# Stepwise replacements in a nanobody designed against a cytochrome c domain-containing protein

Target, a cytochrome c domain-containing protein from Zetaproteobacteria: MKKMMQLGLVISTVLMGATVTYANDAAEGIDAAKLFKKKCAMCHAIDKNKTGPAVKGMNSDSEALRSAITNGQNRMPKFGEKFSAEEIDALVLYIQAQK

Starting nanobody, numbered sequentially along the chain: QVQLVESGGGPVEAGGSLRLSCAASGRTSSIYVMAWFRQAPGKEREFLSVLLWRAGAVSIADSVKGRFTMSRDPAKITVYLQMNGLKPEDTAVYYCAASSSRRKNFRDFTDSYYDWGQGTQVTVSS

Predicted starting complex, target first:
């Protein structure tokens, strides 16, 4: 989605118009890379094992990934009550894209 | 189920840009993902990008990353493929696809998609 810096405005009524609109980003997608970095990367690296396995070594099956994130697995905590279904789906797609 | 109609293809000079659109109709509430593929003459269909409809998250194939981007307009139930820096090698029929299933692997797998448009031709001249 674009950054709707629509033509905001002709006159640079700077203070008024320019800032308007970050609420309109509801149509933009979840940033899975940022979410992964913030919530997952402390235990998972892309290319090497840490506390958890490297992303490239994970099972890439969508249902397996969704279940592990939602319900937890071994030492990994569950995120089903902390992430929305949409956030979990975005993380699944992100993990699959790293392979 | 879901009807998909692509538009925006046509001839373009190398280095140019095009934006493809794919409008969905029918049982659109069931859409889980929408994707772009292309097929050059004599080749298999090639994955380009996928968007999770509710999440809005996008994944782009490495071969076109940096040049192609995918987006959506929820109000029009439409996805777009913005193609910049076009090369003669981008000449192909471009297809929109959709799936209602959450259990599929959506990168690189045409069998994951149940609804397909008829395609729009992009021809990049040198």
């Amino acid at each position: 989605m674009k950054k709707m810096m629509q033509l905001g405005l002709v006159i640079s009524t700077v203070l008024m118009g320019a800032t308007v609109t970050y609420a309109n980003d509801a149509a933009e997608g979840i940033d899975a890379a940022k979410l992964f970095k913030k919530k997952c990367a402390m235990c998972h690296a892309i290319d090497k094992n840490k506390t958890g396995p490297a992303v490239k070594g994970m099972n890439s099956d969508s249902e397996a990934l969704r279940s592990a994130i939602t319900n937890g697995q071994n030492r990994m905590p569950k995120f089903g009550e902390k992430f929305s279904a949409e956030e979990i789906d975005a993380l699944v797609l992100y993990i699959q894209a790293q392979k | 189920q879901v009807q998909l109609v692509e538009s925006g293809g046509g001839p373009v000079e190398a280095g140019g840009s095009l934006r493809l659109s794919c409008a969905a109709s029918g049982r659109t509430s069931s859409i889980y993902v929408m994707a772009w593929f292309r097929q050059a003459p004599g080749k298999e269909r090639e994955f380009l990008s996928v968007l999770l409809w509710r999440a809005g998250a996008v994944s782009i194939a490495d071969s076109v990353k940096g040049r192609f981007t995918m987006s959506r307009d929820p109000a029009k139930i439409t996805v777009y493929l913005q193609m910049n820096g076009l090369k003669p090698e981008d000449t192909a029929v471009y297809y929109c696809a959709a799936s209602s299933s959450r259990r599929k692997n959506f990168r690189d797998f045409t069998d994951s998609y149940y609804d397909w448009g008829q395609g729009t031709q992009v021809t990049v001249s040198s």

All structures and effects on binding are computed, not measured, and rest on how a predictive model rates the interface.

1. The binder bearing Y32S/S59R is predicted to hold the target far less well than the starting design, which serves as the reference. In the reference, Y32 in CDR1 lies against target D89 and hydrogen-bonds to it, while S59 in CDR2 rests on target L93. The variant cannot be placed reliably on the target. Serine may be too short to reach D89, and arginine may be too large and polar beside L93, but the two effects cannot be separated.

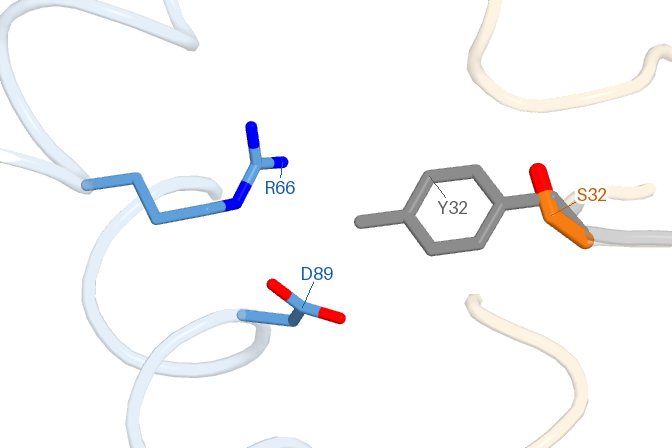
Y32S near target R66 and D89, overlaid on the reference pose, with the old side chain gray, the new one orange and target residues blue. The close-ups each come from a single predicted structure, whose polar contacts are dashed; the text counts only contacts that most of the models share.

2. One would expect the A55S/K104H variant to bind more weakly than the reference. A55 in CDR2 touches target E86 and makes a main-chain hydrogen bond with the backbone of target I30. S55 touches both residues but loses the bond. In CDR3, H104 keeps the backbone hydrogen bond that K104 makes to target S62, so position 55 is the likelier source of the decline.

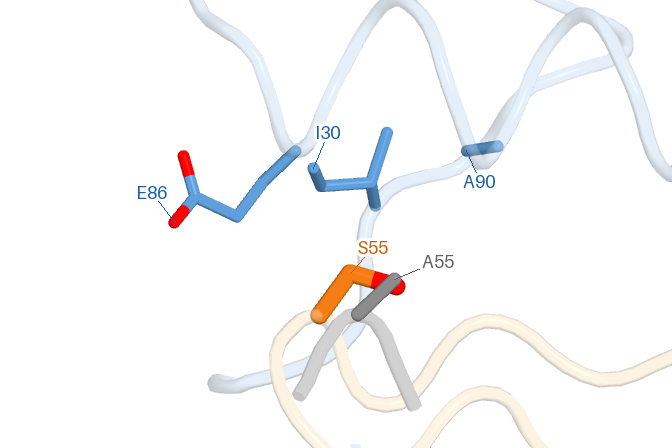
A55S with target I30, E86 and A90.

3. In terms of predicted binding, K104Y/R107L makes the binder superior to the reference. Y104 gives up the hydrogen bond to target S62 and only grazes target S62 and Q96. R107 in CDR3 lies against target A97, whereas L107 finds no consistent partner. The binder also shifts, and its Y32 no longer presses on target D89, although their hydrogen bond survives. These contacts do not explain the gain. Both replacements are carried forward in the new reference.

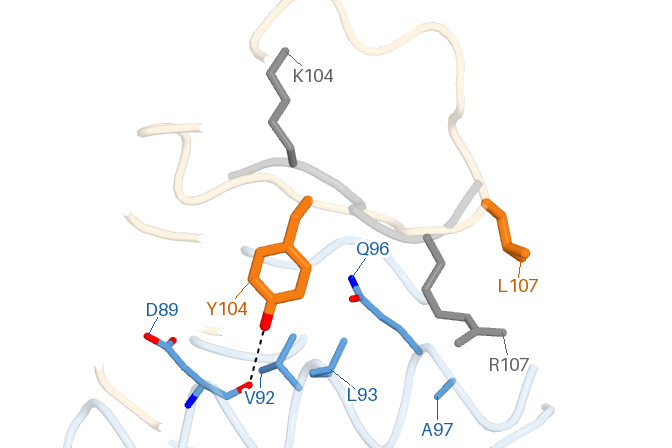
K104Y/R107L with target D89, V92, L93, Q96 and A97.

4. With L52F, binding is expected to fall sharply relative to the reference. L52 in CDR2 sits against target D89 and L93, one helical turn apart. F52 instead meets target I30, E86, D89 and A90, and the binder adopts a different pose. The aromatic ring probably does not fit the space that leucine fills, and its new contacts appear not to make up for the rearrangement.

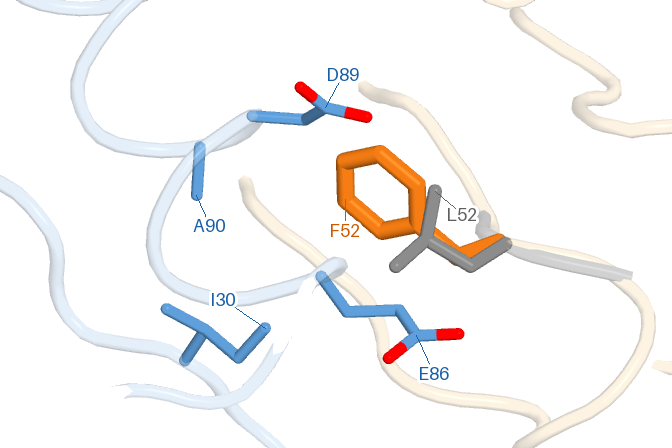
L52F with target I30, E86, D89 and A90, the reference binder overlaid on the variant's pose.

5. The binder is modified by A55L, and its predicted affinity drops steeply. Alanine here touches target E86 while its main chain bonds to that of target I30. With leucine, no dependable binding arrangement emerges. Such a bond requires the two backbones to approach closely, which a bulky side chain could prevent. Its loss with even serine in variant 2 supports a need for a very small residue.

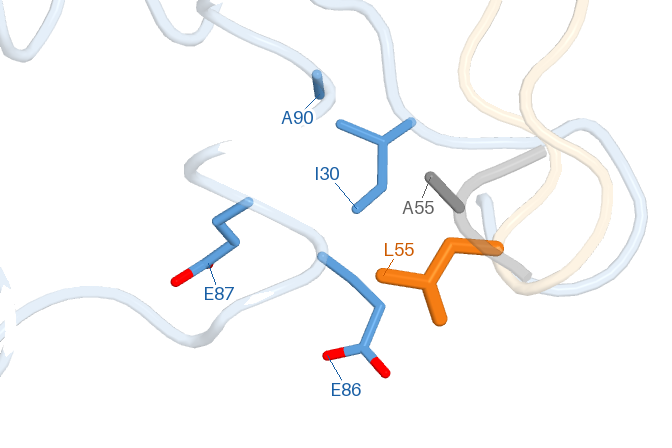
A55L with target I30, E86, E87 and A90.

6. Y32Q/R102F/Y104R is predicted to impair binding severely. In the reference, R102 in CDR3 forms a salt bridge with target D89. It also lies along target R66, despite their like charges, and makes a backbone hydrogen bond to it. Binder Y32 bonds to D89 as well, while Y104 is only lightly engaged. The variant has no well-defined pose. Removing both polar partners of D89 is a plausible cause, although no replacement is isolated.

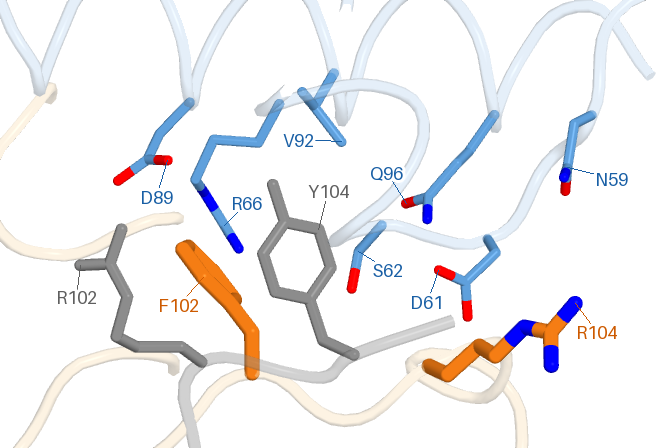
R102F/Y104R overlaid on the reference pose, with target residues including D61, S62, R66 and D89.

7. The binder bearing V50Y/R103T is modelled as attaching far less well than the reference. V50 in CDR2 makes a hydrophobic contact with target L93, and R103 in CDR3 merely brushes target S62. The variant's position is too uncertain for contacts to be assigned. Tyrosine may overcrowd L93, though the loss of the arginine could also contribute.

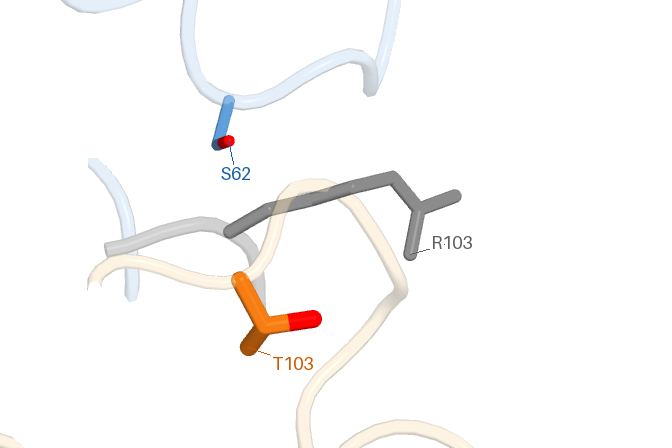
R103T overlaid on the reference pose, with target S62.

8. One would expect V50P/S59G/F106I to bind less tightly than the reference. Binder V50, S59 and the CDR3 residue F106 all converge on target L93, with F106 also reaching target Q96. In the variant the binder moves, these contacts all become marginal, and G59 also skims target V20 and T21. Looser cover of the hydrophobic L93 side chain is a reasonable explanation for the combined effect.

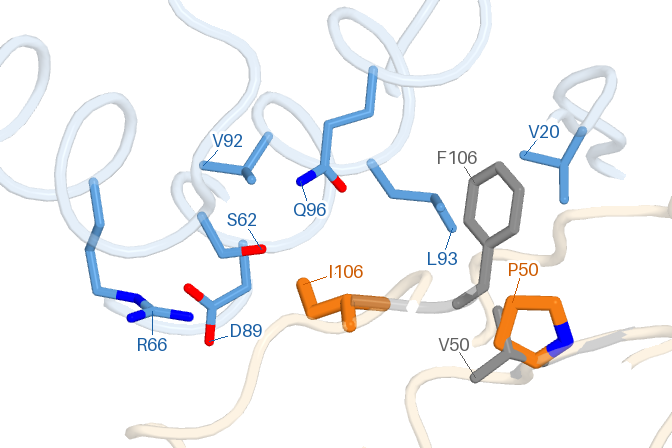
V50P/F106I with target residues including V92, L93 and Q96, the reference binder overlaid on the variant's pose.

9. With Y104R/F106L, binding is expected to stay about level with the reference. R104 makes a backbone hydrogen bond to target S62, which Y104 only grazes, while L106 has a lighter hold on target L93 and Q96 than phenylalanine does. The pose adjusts, and binder Y32 again lies against target D89. Gains and losses may cancel, and the reference is kept.

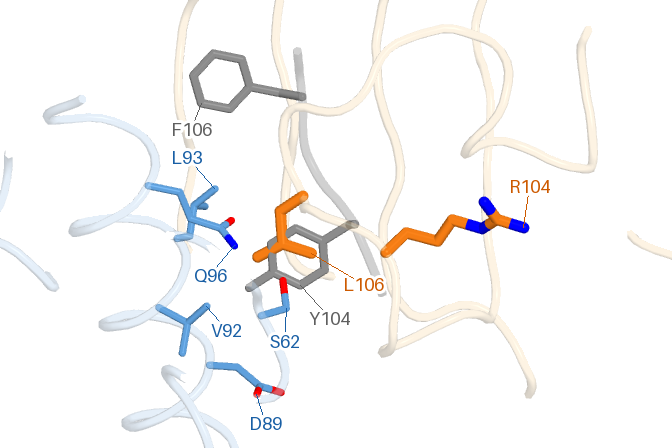
Y104R/F106L with target S62, D89, V92, L93 and Q96, the reference binder overlaid on the variant's pose.

10. Y32H/G56K is introduced, and the computed affinity falls. H32 loses the tyrosine's hydrogen bond to target D89 and makes no lasting contact. In CDR2, G56 lightly touches target G29 and I30, whereas K56 settles against G29 in a shifted pose. The shorter reach of histidine may be responsible, in keeping with variants 1 and 6, but giving up a flexible glycine could also carry a cost.

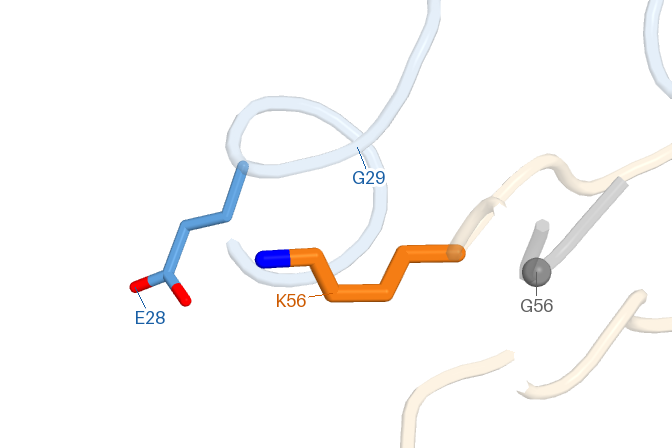
G56K with target E28 and G29.

11. L52Y/S59T is predicted to weaken binding greatly. Binder L52 contacts target D89 and L93, and S59 also touches L93, but the variant yields no trustworthy complex. Because L52F alone is strongly unfavorable, another aromatic ring at position 52 could account for the result. The effect of threonine at 59 remains unresolved.

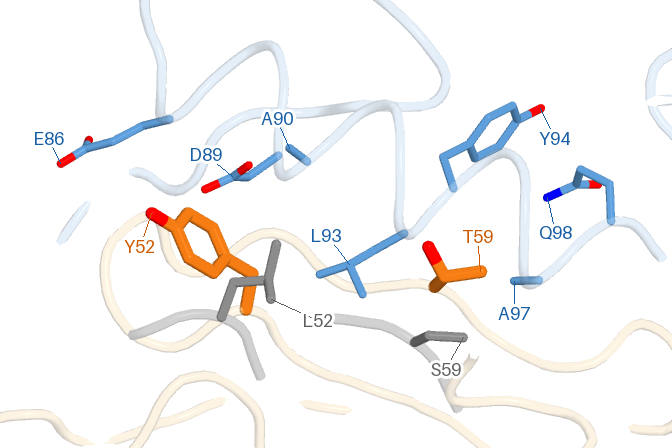
L52Y/S59T with target residues including D89, A90, L93 and A97.

12. The binder bearing G56F/S59D/R102K is expected to grip the target far more weakly than the reference. The original residues lie by target G29 and I30 (G56), L93 (S59), and R66 and D89 (R102), and the variant finds no settled position. Lysine keeps the positive charge but lacks the flat, hydrogen-bonding guanidinium group of arginine. Added bulk at 56, or a carboxylate beside the hydrophobic L93, could equally be at fault.

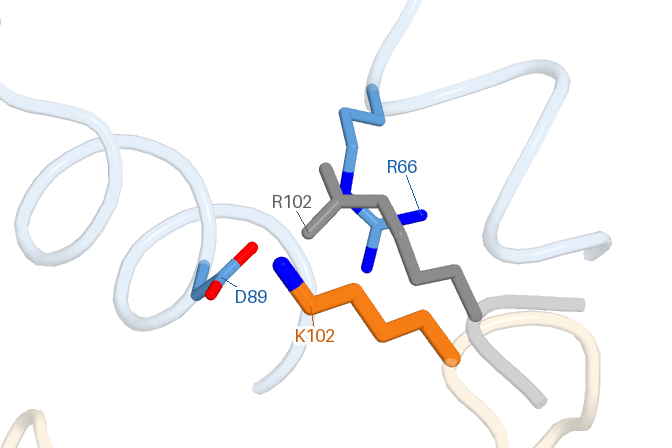
R102K with target R66 and D89.

13. One would expect the S100T variant to bind more tightly than the reference. Neither serine nor threonine at this CDR3 position touches the target consistently, so direct contacts do not explain the gain. The β-branched threonine might steady the loop in a shape suited to binding. S100T is carried forward, joining K104Y/R107L in the reference.

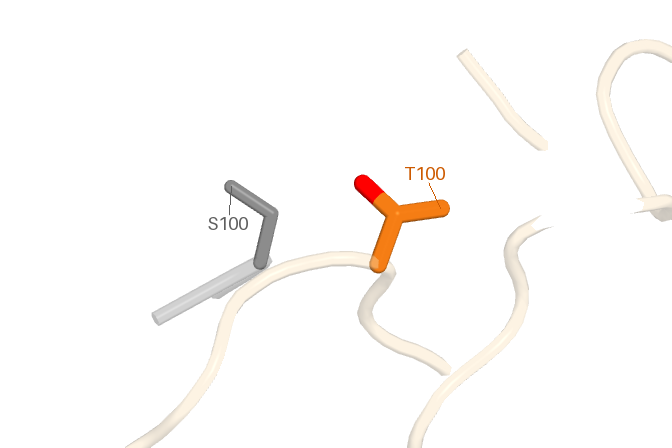
S100T, with no target residue near enough to be drawn.

14. In terms of predicted binding, Y113D makes the binder inferior to the reference. This CDR3 position has no persistent contact with the target before or after the replacement. Elsewhere, binder Y32 moves against target D89, while binder L107 loses the contact with target L93 that it has in the current reference. The effect therefore seems indirect, perhaps because Y113 supports the conformation of CDR3.

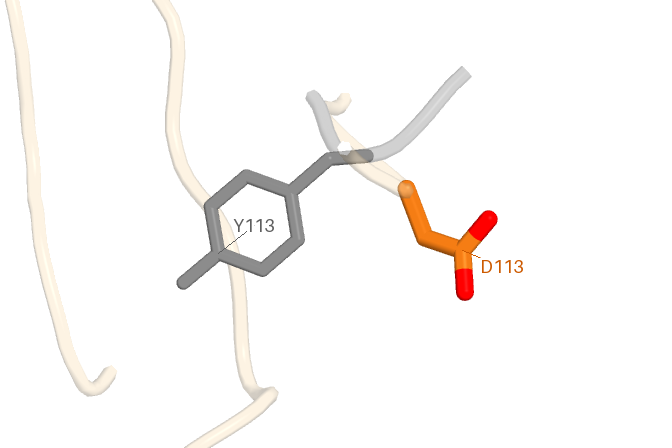
Y113D, with no target residue near enough to be drawn.

15. With Y104R alone, binding is expected to remain much the same. In the current reference, Y104 already engages target S62 through backbone hydrogen bonding. R104 preserves this and adds a salt bridge to target D61 as the pose shifts. The ion pair brings no evident benefit, suggesting that the main chain matters more here than the choice between these side chains. The reference is unchanged.

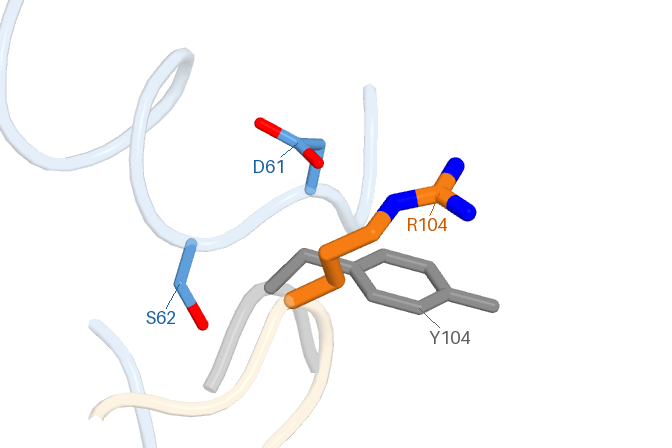
Y104R with target D61 and S62.

16. The binder is modified by Y104R/F106P/L107F, and its predicted affinity rises. R104 retains a backbone hydrogen bond to target S62. P106 touches only target L93, whereas F106 contacts target V92, L93 and Q96 and has a backbone hydrogen bond to Q96. F107 covers target L93, Q96 and A97, as L107 does. Elsewhere, binder L52 gains contact with target A90, binder R103 meets target E63, and binder R102 regains its backbone bond to target R66. Binder Y32 loses its bond to target D89, and binder S59 leaves L93.

Since Y104R alone is neutral, the gain probably involves the other two replacements. Proline may stiffen the loop while phenylalanine lays a broader face on the helix, but neither is tested singly. This variant becomes the reference.

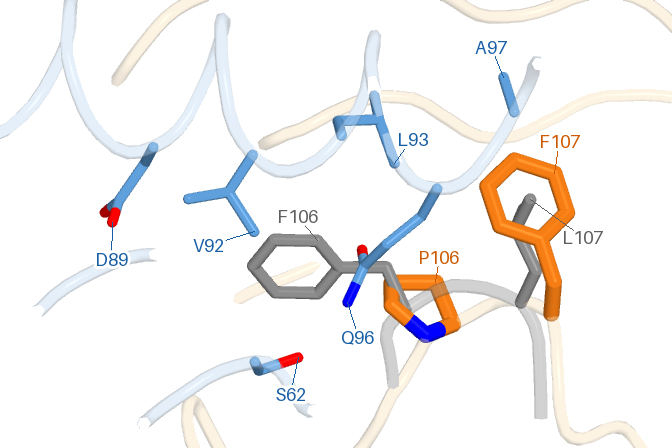
F106P/L107F with target S62, D89, V92, L93, Q96 and A97.

The best design overall is variant 16, which differs from the start by S100T/K104R/F106P/R107F. Its interface is modelled with confidence, and it is predicted to bind far better than the starting nanobody.

Final sequence: QVQLVESGGGPVEAGGSLRLSCAASGRTSSIYVMAWFRQAPGKEREFLSVLLWRAGAVSIADSVKGRFTMSRDPAKITVYLQMNGLKPEDTAVYYCAASTSRRRNPFDFTDSYYDWGQGTQVTVSS

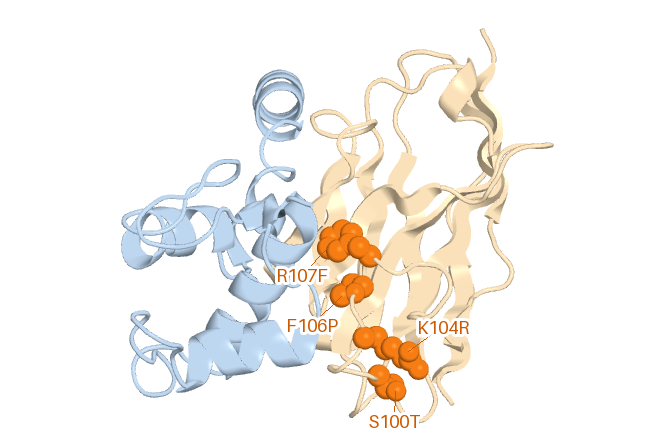
The final complex, with the target pale blue, the binder pale orange and side chains that differ from the start as orange spheres.

The predictions favor a binder that covers the target helix around A90, L93, Q96 and A97 with nonpolar side chains. CDR2 supplies compact aliphatic ones (V50, L52 and A57), and CDR3 supplies P106 and the aromatic F107. Alanine at binder position 55 suits the close backbone pairing with target I30.

Around this patch, the favored design pairs binder R54 with target E86 and binder R102 with target D89 in salt bridges. It keeps Y32, now hydrogen-bonded to target R66, while R103 rests on target E63 and N105 bonds to the backbone of target S60. Binder position 104 holds target S62 through backbone hydrogen bonding and accepts tyrosine or arginine. Threonine at 100 and tyrosine at 113 are preferred over the alternatives tried, although neither steadily contacts the target.

The changes most clearly disfavored in the binder are an aromatic ring at 52, bulk at 55 and aspartate at 113. Replacing Y32, V50, G56, S59, R102 or R103 also accompanies weaker predicted binding, but only combinations are tested, so their individual roles are less certain.